# What a MarR-family regulator asks of a two-helix minibinder

The target is a DNA-binding transcriptional regulator of the MarR family, from Eubacteriales. The chain modelled may be only one domain of it.

Target sequence: MRISDYLAMTKDTMSAYNRMCEPVLLKYDIPQVSFDILMFLENNPEFCTAQEISEVRGIKKNLVSVHVEKLVRASLLRRGTVSGDRRKISLAVTEKARPIIEAGLAAQQKFYERLTAGISEEDWAVYKRMNEHLAKNVREVLKEQD

The binder is a 66-residue minibinder whose contacts come from two helices, helix 1 and helix 2.

Starting binder sequence: MSEEERKEEIKELVKAIRELKAKVKELMEEARKNGASKELRPEILIGAFFLFNLQIELFFILPFGN

In silico complex, binder last:
Amino acid sequence: MRISDYLAMTKDTMSAYNRMCEPVLLKYDIPQVSFDILMFLENNPEFCTAQEISEVRGIKKNLVSVHVEKLVRASLLRRGTVSGDRRKISLAVTEKARPIIEAGLAAQQKFYERLTAGISEEDWAVYKRMNEHLAKNVREVLKEQD
Amino acid sequence: MSEEERKEEIKELVKAIRELKAKVKELMEEARKNGASKELRPEILIGAFFLFNLQIELFFILPFGN
Repeated sequence: MRISDYLAMTKDTMSAYNRMCEPVLLKYDIPQVSFDILMFLENNPEFCTAQEISEVRGIKKNLVSVHVEKLVRASLLRRGTVSGDRRKISLAVTEKARPIIEAGLAAQQKFYERLTAGISEEDWAVYKRMNEHLAKNVREVLKEQD
Repeated sequence: MSEEERKEEIKELVKAIRELKAKVKELMEEARKNGASKELRPEILIGAFFLFNLQIELFFILPFGN
């Protein structure tokens, strides 16, 4: 398997996910980036700021800002404050967003099922354990050479 | 695992992916400049393999990483 194949597999995985989410985007007339922000906040309650969305989800800061404003104006997001820092703005999904989020969760579950089809739970567990070991070995290489 | 520990693990994974991506990109650029069509493959292949596998791990943690 060539190196270009690994890079393409990553891109293809993202494209397949986006394609499976398209029916939700069309039904609710919502841009992909706005949908991605809603789902990120739903699935990752430990992260709640625009900076965290940008850093962890990997969306450019200005694009996060534009779509957060759109979502707030549509009453799909609500702004609040972070405990202990009145200058940091927290973001929370609203009850109005719930139908979109539930449709998104269903699409994400279908994507997960399609991605893992034909892979046993045992083989998947081995795959995950192998990747943890490889990640550890890569970090050791990056730290130093003996 | 506590929520704080999970949050830190995710941040470390994202950071590791970004660093590995930058390194793979650097190696690919170096190979292209030197016209090395054949024999920089071991380092680049290994890097791309880990990048793909780490990004797949992130997809299952965040459902939808970069």

Everything said here about structure or binding is computed by prediction models; none of it has been measured in a lab.

The site on the target is mostly helical and strongly hydrophobic. Ile3, Tyr6, Leu7, Met9, Met14 and Tyr17 line one stretch, and Phe111, Tyr112, Leu115, Trp124, Leu134 and Val138 line another. Polar and charged groups sit among them: Asn43, Asn44, Glu46, Glu52, Arg57, Gln108 and Arg139. A good binder therefore has to bury grease and still satisfy charge. Each candidate below is compared with the running best, which at first is the starting design. That design has no confident modelled pose, so its contacts can't be listed.

## Both helices, from Lys11 to Glu57

The first candidate is K11D/V14H/F49Y. Lys11 and Val14 are on the binder's helix 1 and Phe49 is on helix 2; what they touch is unknown. It is the K11D/V14H/F49Y variant whose binding is assessed here, and that binding is predicted to be weaker than that of the running best. The starting design stays. The new side chains have no trustworthy contacts either, so the model offers no reason, and the three mutations can't be separated.

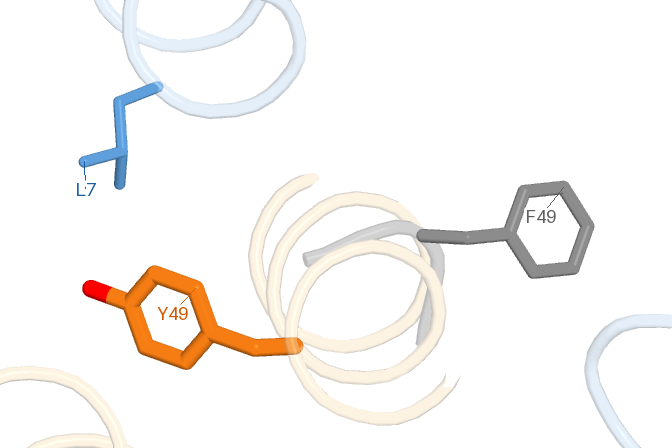
Close-up of K11D/V14H/F49Y at F49Y, with the old binder laid onto the new pose: old side chain gray, new one orange, the target's Leu7 blue. In every panel, a dashed line is a polar contact in that particular model; only those that persist from model to model count as bonds in the text.

Next is R6M/L54I/I56V, with Arg6 on helix 1 and Leu54 and Ile56 on helix 2. Again, the old contacts are unknown. R6M/L54I/I56V: binding is predicted to deteriorate versus the running best, and none of it is kept. There is still no reliable pose. One mutation removes a positive charge and the other two only reshape aliphatic side chains, but nothing shows which of them matters.

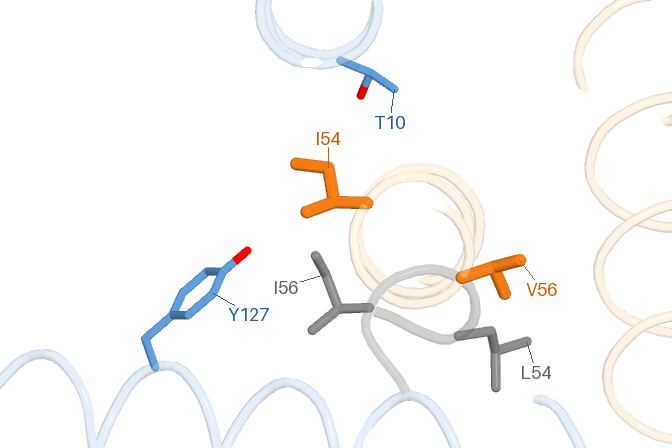
Close-up of L54I and I56V, with the old binder laid onto the new pose and the target's Thr10 and Tyr127 drawn.

The third candidate is E3S/I56M/E57Q: Glu3 near the start of helix 1, Ile56 and Glu57 on helix 2, all without known contacts. If E3S/I56M/E57Q is made, the binder is predicted to bind the target better. All three mutations are carried forward, and the pose becomes readable. Met56 rests against the target's Thr13. Gln57 lies along Asn131 and Glu132, and its side chain hydrogen-bonds to the backbone of Glu132. Ser3 makes only a marginal contact with Glu46. Losing two negative charges near the target's acidic Glu46 and Glu132 may help, though the trio can't be split.

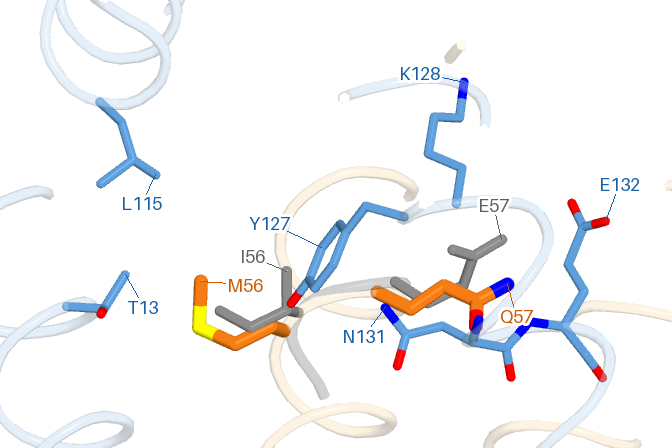
Close-up of I56M and E57Q beside the target's Thr13, Leu115, Tyr127, Lys128, Asn131 and Glu132.

## Phe52 and Arg6

F52V is a single mutation on helix 2. Phe52 sits against the target's Tyr6, Met9 and Thr10. Versus the running best, the F52V variant is probably the weaker binder by this prediction, so Phe52 stays. Val52 still reaches Tyr6 and Met9 but no longer Thr10, while the binder's Phe64 picks up Phe111. The likely reason is size: valine fills less of this greasy patch than a phenyl ring does.

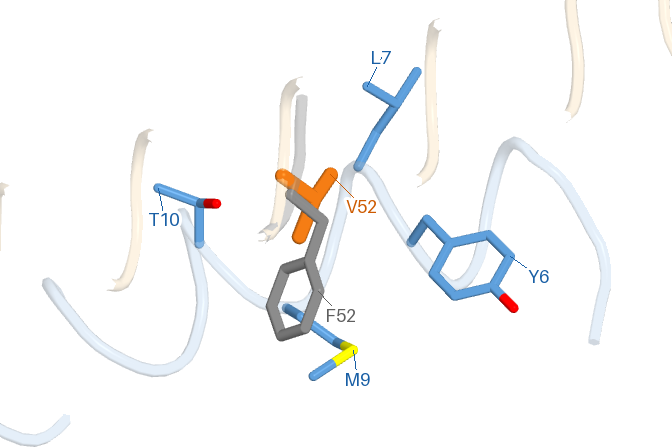
Close-up of F52V with the target's Tyr6, Leu7, Met9 and Thr10.

R6E, also on its own, reverses a charge on helix 1. Arg6 forms a salt bridge with the target's Glu46, lies against it, and hydrogen-bonds to Asn44. The R6E variant's predicted binding is much weaker than that of the running best, and Arg6 is retained. No reliable pose remains. The inference is simple: a glutamate here would face the target's Glu46, turning attraction into repulsion.

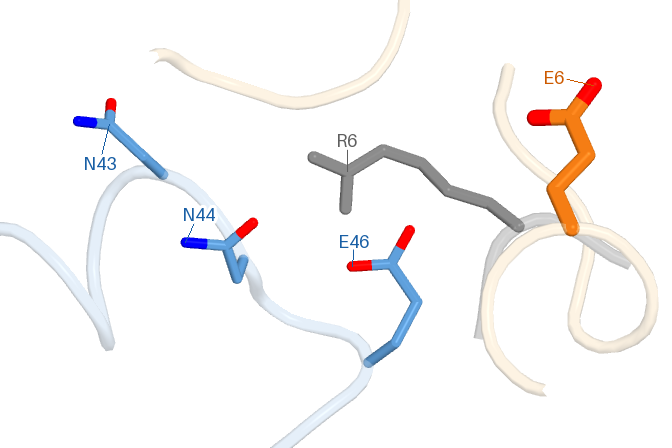
Close-up of R6E, with the variant laid onto the earlier design's pose and the target's Asn43, Asn44 and Glu46 drawn.

## Position 63 and Ile10

P63F acts near the end of helix 2. Pro63 touches the target's Tyr17, and its backbone hydrogen-bonds to Asn43 and Gln108. P63F: binding is predicted to improve over the running best, and Phe63 is carried forward. The new ring keeps Tyr17 and adds Arg57. The backbone hydrogen bonds disappear from the model, as do a few contacts made by Phe52, Phe59 and Leu62. A larger aromatic surface against Tyr17 and Arg57 plausibly outweighs those losses.

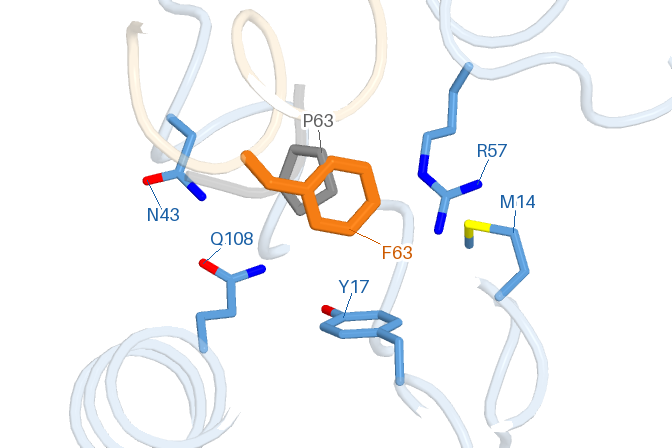
Close-up of P63F with the target's Met14, Tyr17, Asn43, Arg57 and Gln108.

I10M changes one helix 1 residue, Ile10, which rests on the target's Phe47. If I10M is made, the binder is predicted to bind the target worse, so Ile10 stays. Met10 touches Phe47 just as before. Elsewhere, Leu62 loses Val56 and Phe59 gains Tyr17. These contacts don't really explain the drop.

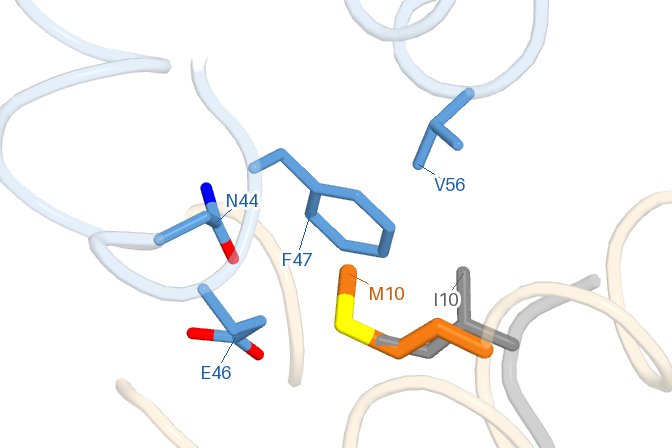
Close-up of I10M with the target's Asn44, Glu46, Phe47 and Val56.

F52Y/Q55R/F63N changes three helix 2 positions. Phe52 covers the target's Tyr6 and Met9, Gln55 hydrogen-bonds to Thr10 and lies against it, and Phe63 covers Tyr17 and Arg57. Versus the running best, the F52Y/Q55R/F63N variant is probably an equally good binder in the model's view, and the running best is left unchanged. Tyr52 keeps both of its neighbors. Arg55 still touches Thr10 without the hydrogen bond. Asn63 gives up its packing for a hydrogen bond to Gln108. Polar replacements may be compensating for lost contacts, but only the combined effect is known.

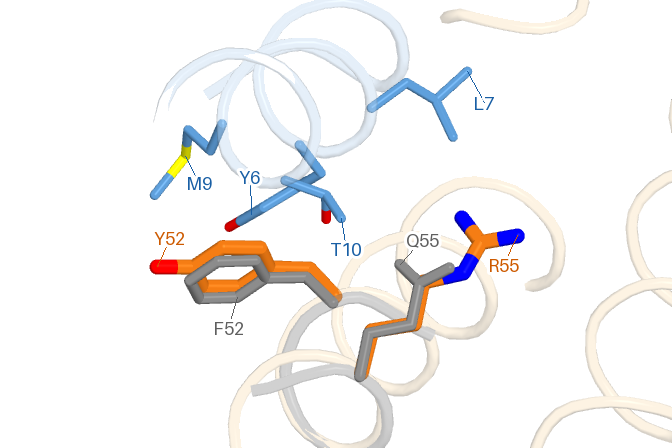
Close-up of F52Y and Q55R with the target's Tyr6, Leu7, Met9 and Thr10.

I10L/F49M/F63Y comes next. Ile10 sits on the target's Phe47, Phe49 on Tyr6, and Phe63 on Tyr17 and Arg57. The binding of I10L/F49M/F63Y is predicted to be weaker than that of the running best, and none of the three is adopted. Every listed contact survives, and Tyr63 even gains a hydrogen bond to Arg57. Lys11 does lose Phe47, and Phe59 trades Thr13 for Tyr17. Replacing the Phe49 ring with a flexible methionine may cost something, but the trial can't isolate it.

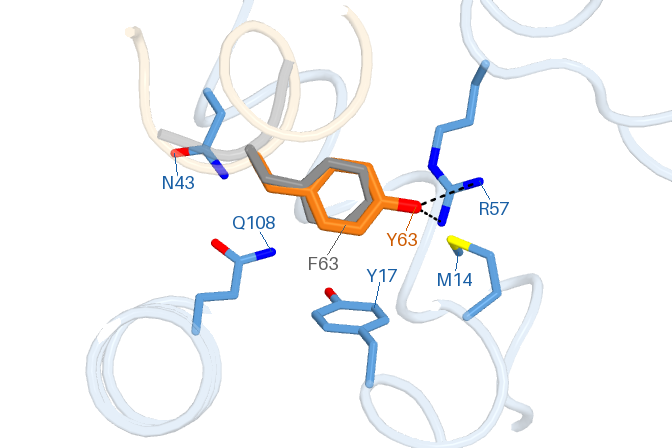
Close-up of F63Y with the target's Met14, Tyr17, Asn43, Arg57 and Gln108.

## Helix 2 from Ala48 to Phe63

A48G/Q55L/L62E spans most of helix 2. Ala48 touches the target's Leu7. Gln55 hydrogen-bonds to Thr10. Leu62 fits against Phe40 and Val56, with its backbone hydrogen-bonded to Asn44. A48G/Q55L/L62E: binding is predicted to deteriorate sharply versus the running best, and all three are dropped. Gly48 has only faint contact with Ile3 and Tyr6, and Leu55 loses the hydrogen bond. Glu62 gains a salt bridge with Arg57 but loses Phe40. Putting a charge in a greasy spot is a reasonable suspect, though blame can't be assigned to one mutation.

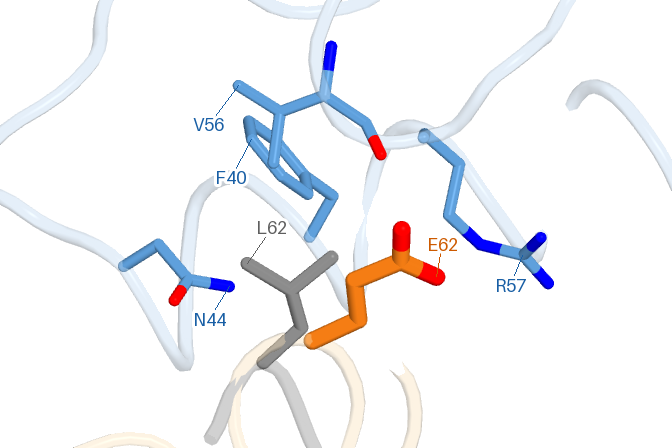
Close-up of L62E with the target's Phe40, Asn44, Val56 and Arg57.

F63W tests position 63 alone. Phe63 lies against the target's Tyr17 and Arg57. If F63W is made, the binder is predicted to bind the target about equally well, and Phe63 remains in the running best. Trp63 reaches further, touching Met14 and Gln108 too, with a side-chain hydrogen bond to Tyr17 and a backbone one to Asn43. Phe59 loses Thr13. The extra contacts bring no predicted gain, so a bigger ring seems acceptable here but not needed.

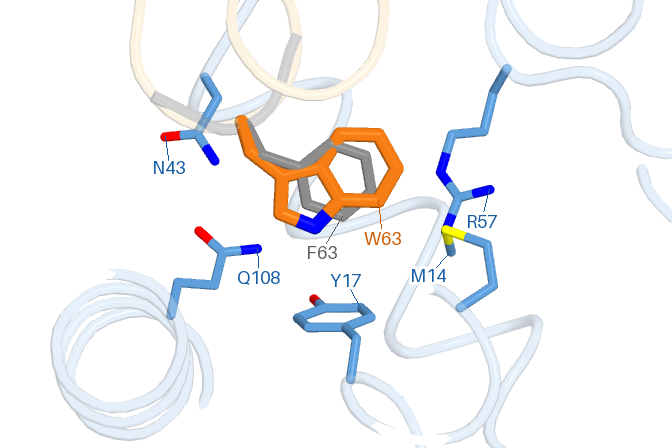
Close-up of F63W with the target's Met14, Tyr17, Asn43, Arg57 and Gln108.

## Arg6 again, with Glu39 and Leu62

R6P/E39D/L62M touches both helices. Arg6 holds the target's Glu46 and Asn44. Glu39 rests on Ile3, and its side chain hydrogen-bonds to the backbone of Ile3 and Ser4. Leu62 covers Phe40 and Val56. Versus the running best, the R6P/E39D/L62M variant is probably a far weaker binder, according to the prediction, and it is set aside. Pro6 and Asp39 have no lasting contact with the target, whereas Met62 keeps Leu62's contacts and adds Arg57. The loss of polar anchors at positions 6 and 39 is the likelier cause, but the two are not separated.

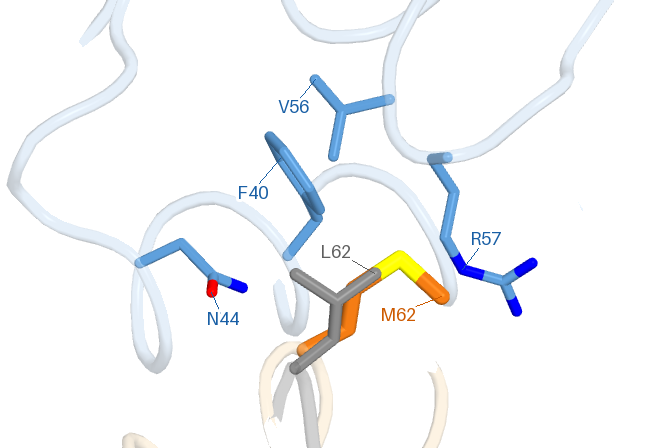
Close-up of L62M with the target's Phe40, Asn44, Val56 and Arg57.

R6H returns to Arg6 alone, with its salt bridge to the target's Glu46 and its hydrogen bond to Asn44. The R6H variant's predicted binding is on par with that of the running best, and Arg6 is kept. His6 still lies against Glu46 and hydrogen-bonds to it, though Asn44 is lost. A polar side chain that can pair with Glu46 appears to be enough.

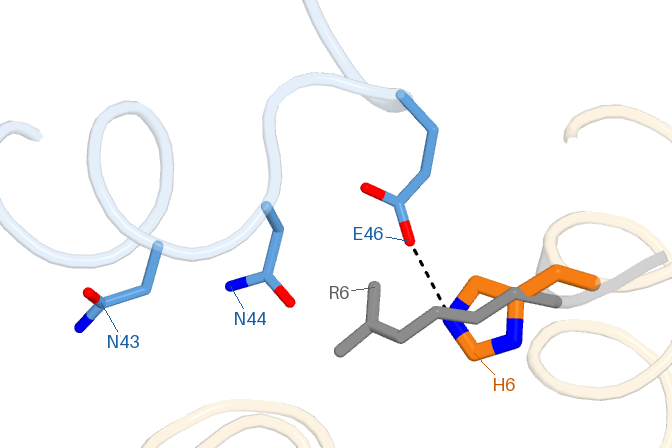
Close-up of R6H with the target's Asn43, Asn44 and Glu46.

## The aromatic end of helix 2

N53I/F60I/F63Y is the next candidate. Asn53 hydrogen-bonds to the target's Tyr127, Phe60 sits among Tyr112, Leu115 and Trp124, and Phe63 covers Tyr17 and Arg57. N53I/F60I/F63Y: binding is predicted to deteriorate versus the running best, so nothing is carried over. Ile53 swaps the hydrogen bond for contact with Tyr127, Asn131 and Leu134. Ile60 keeps only Trp124. Tyr63 holds its place and adds a hydrogen bond to Arg57. The smaller, non-aromatic Ile60 is a plausible weak point, not a proven one.

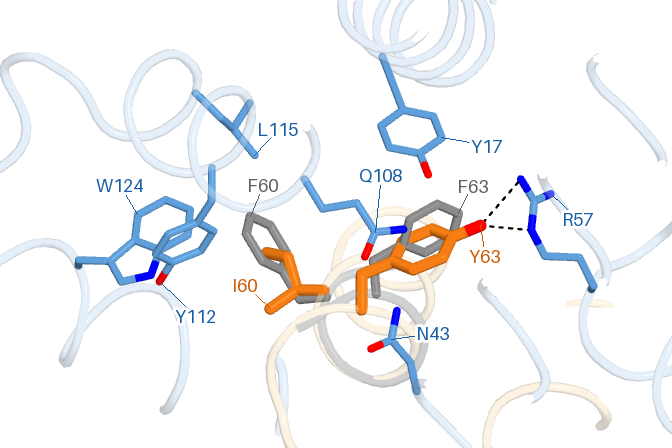
Close-up of F63Y and F60I with the target's Tyr17, Asn43, Arg57, Gln108, Tyr112, Leu115 and Trp124.

Q55Y/F59L/F64Y follows. Gln55 hydrogen-bonds to the target's Thr10, Phe59 touches Thr13, Met14 and Phe111, and Phe64 touches Gln108 and Tyr112. If Q55Y/F59L/F64Y is made, the binder is predicted to bind the target about equally well, and the running best stays put. Tyr55 keeps Thr10 by contact alone, and Leu59 keeps only Phe111. Tyr64 keeps both neighbors and adds side-chain hydrogen bonds to the backbone of Gln108 and Tyr112. Those may offset the smaller Leu59.

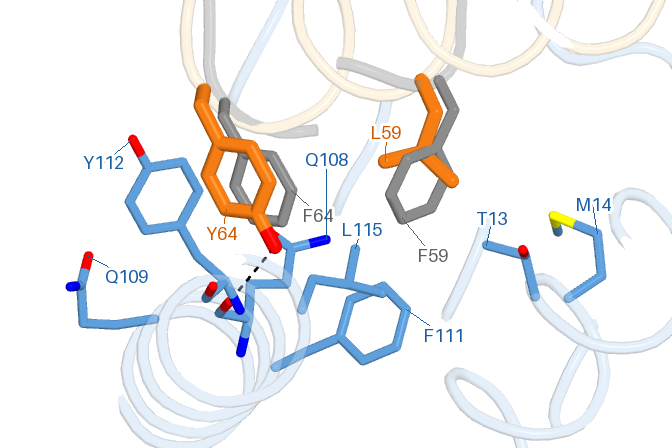
Close-up of F64Y and F59L with the target's Thr13, Met14, Gln108, Gln109, Phe111, Tyr112 and Leu115.

P42R/F50M/F64Y also changes helix 2. Pro42 has no lasting contact with the target, Phe50 touches Leu134, and Phe64 touches Gln108 and Tyr112. Versus the running best, the P42R/F50M/F64Y variant is probably the stronger binder, as predicted, and all three mutations are carried forward. Arg42 still touches nothing steadily. Met50 moves to Val138. Tyr64 keeps its neighbors and hydrogen-bonds to the backbone of Gln108. A tyrosine that stays packed while gaining a polar contact is an attractive explanation, but the trio is untested in parts.

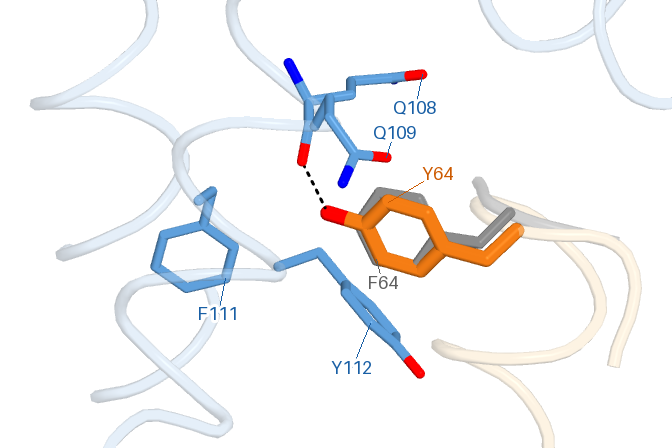
Close-up of F64Y with the target's Gln108, Gln109, Phe111 and Tyr112.

## The final design and what this target wants

That last candidate is the overall best. It carries E3S, P42R, F50M, I56M, E57Q, P63F and F64Y, and it is predicted to bind far better than the start, with a confident modelled interface.

Final binder sequence: MSSEERKEEIKELVKAIRELKAKVKELMEEARKNGASKELRREILIGAFMLFNLQMQLFFILFYGN

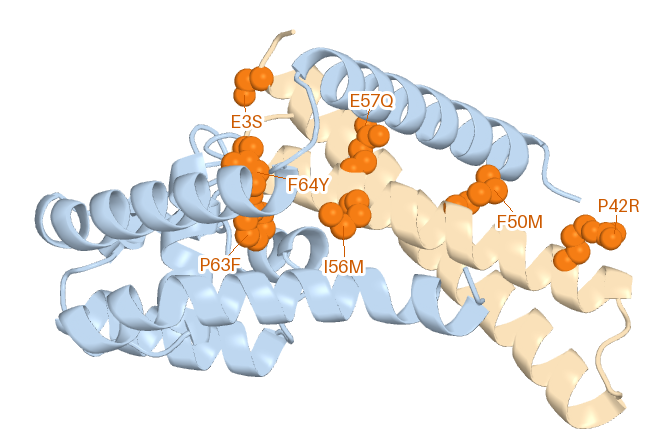
The whole final complex, with the target pale blue, the binder pale orange, and the side chains that differ from the start shown as orange spheres.

The predictions favor a greasy, mostly aromatic helix 2 with polar contacts around it. Phe52 should stay large: valine alone is predicted to weaken binding, while tyrosine is tolerated within a level trio. Phe60 fills the pocket of Tyr112, Leu115 and Trp124, and shrinking it is risky, though that was seen only in a combination. Position 63 gains from replacing proline with phenylalanine. Tryptophan does equally well there, and asparagine passes within a level trio, so an aromatic is a good choice but not a strict rule. Tyrosine at 64 looks promising, since it appears in one level and one improved combination.

On helix 1, position 6 needs a partner for the target's Glu46. Arginine and histidine both serve, while glutamate is predicted to be very costly. Ile10 is best left alone, even though the contacts don't say why methionine is worse.

Other lessons are softer. Leu62 sits in a greasy spot where a charge looks unwise, and Glu39 seems worth keeping for its hydrogen bonds to the backbone of Ile3 and Ser4, but both hints come from mixed candidates. The hydrogen bond from Gln55 to Thr10 looks dispensable, since two level trios lack it. What to avoid, above all, is negative charge facing Glu46 and undersized side chains in the aromatic patches. Nor do extra contacts guarantee a better prediction, as F63W shows.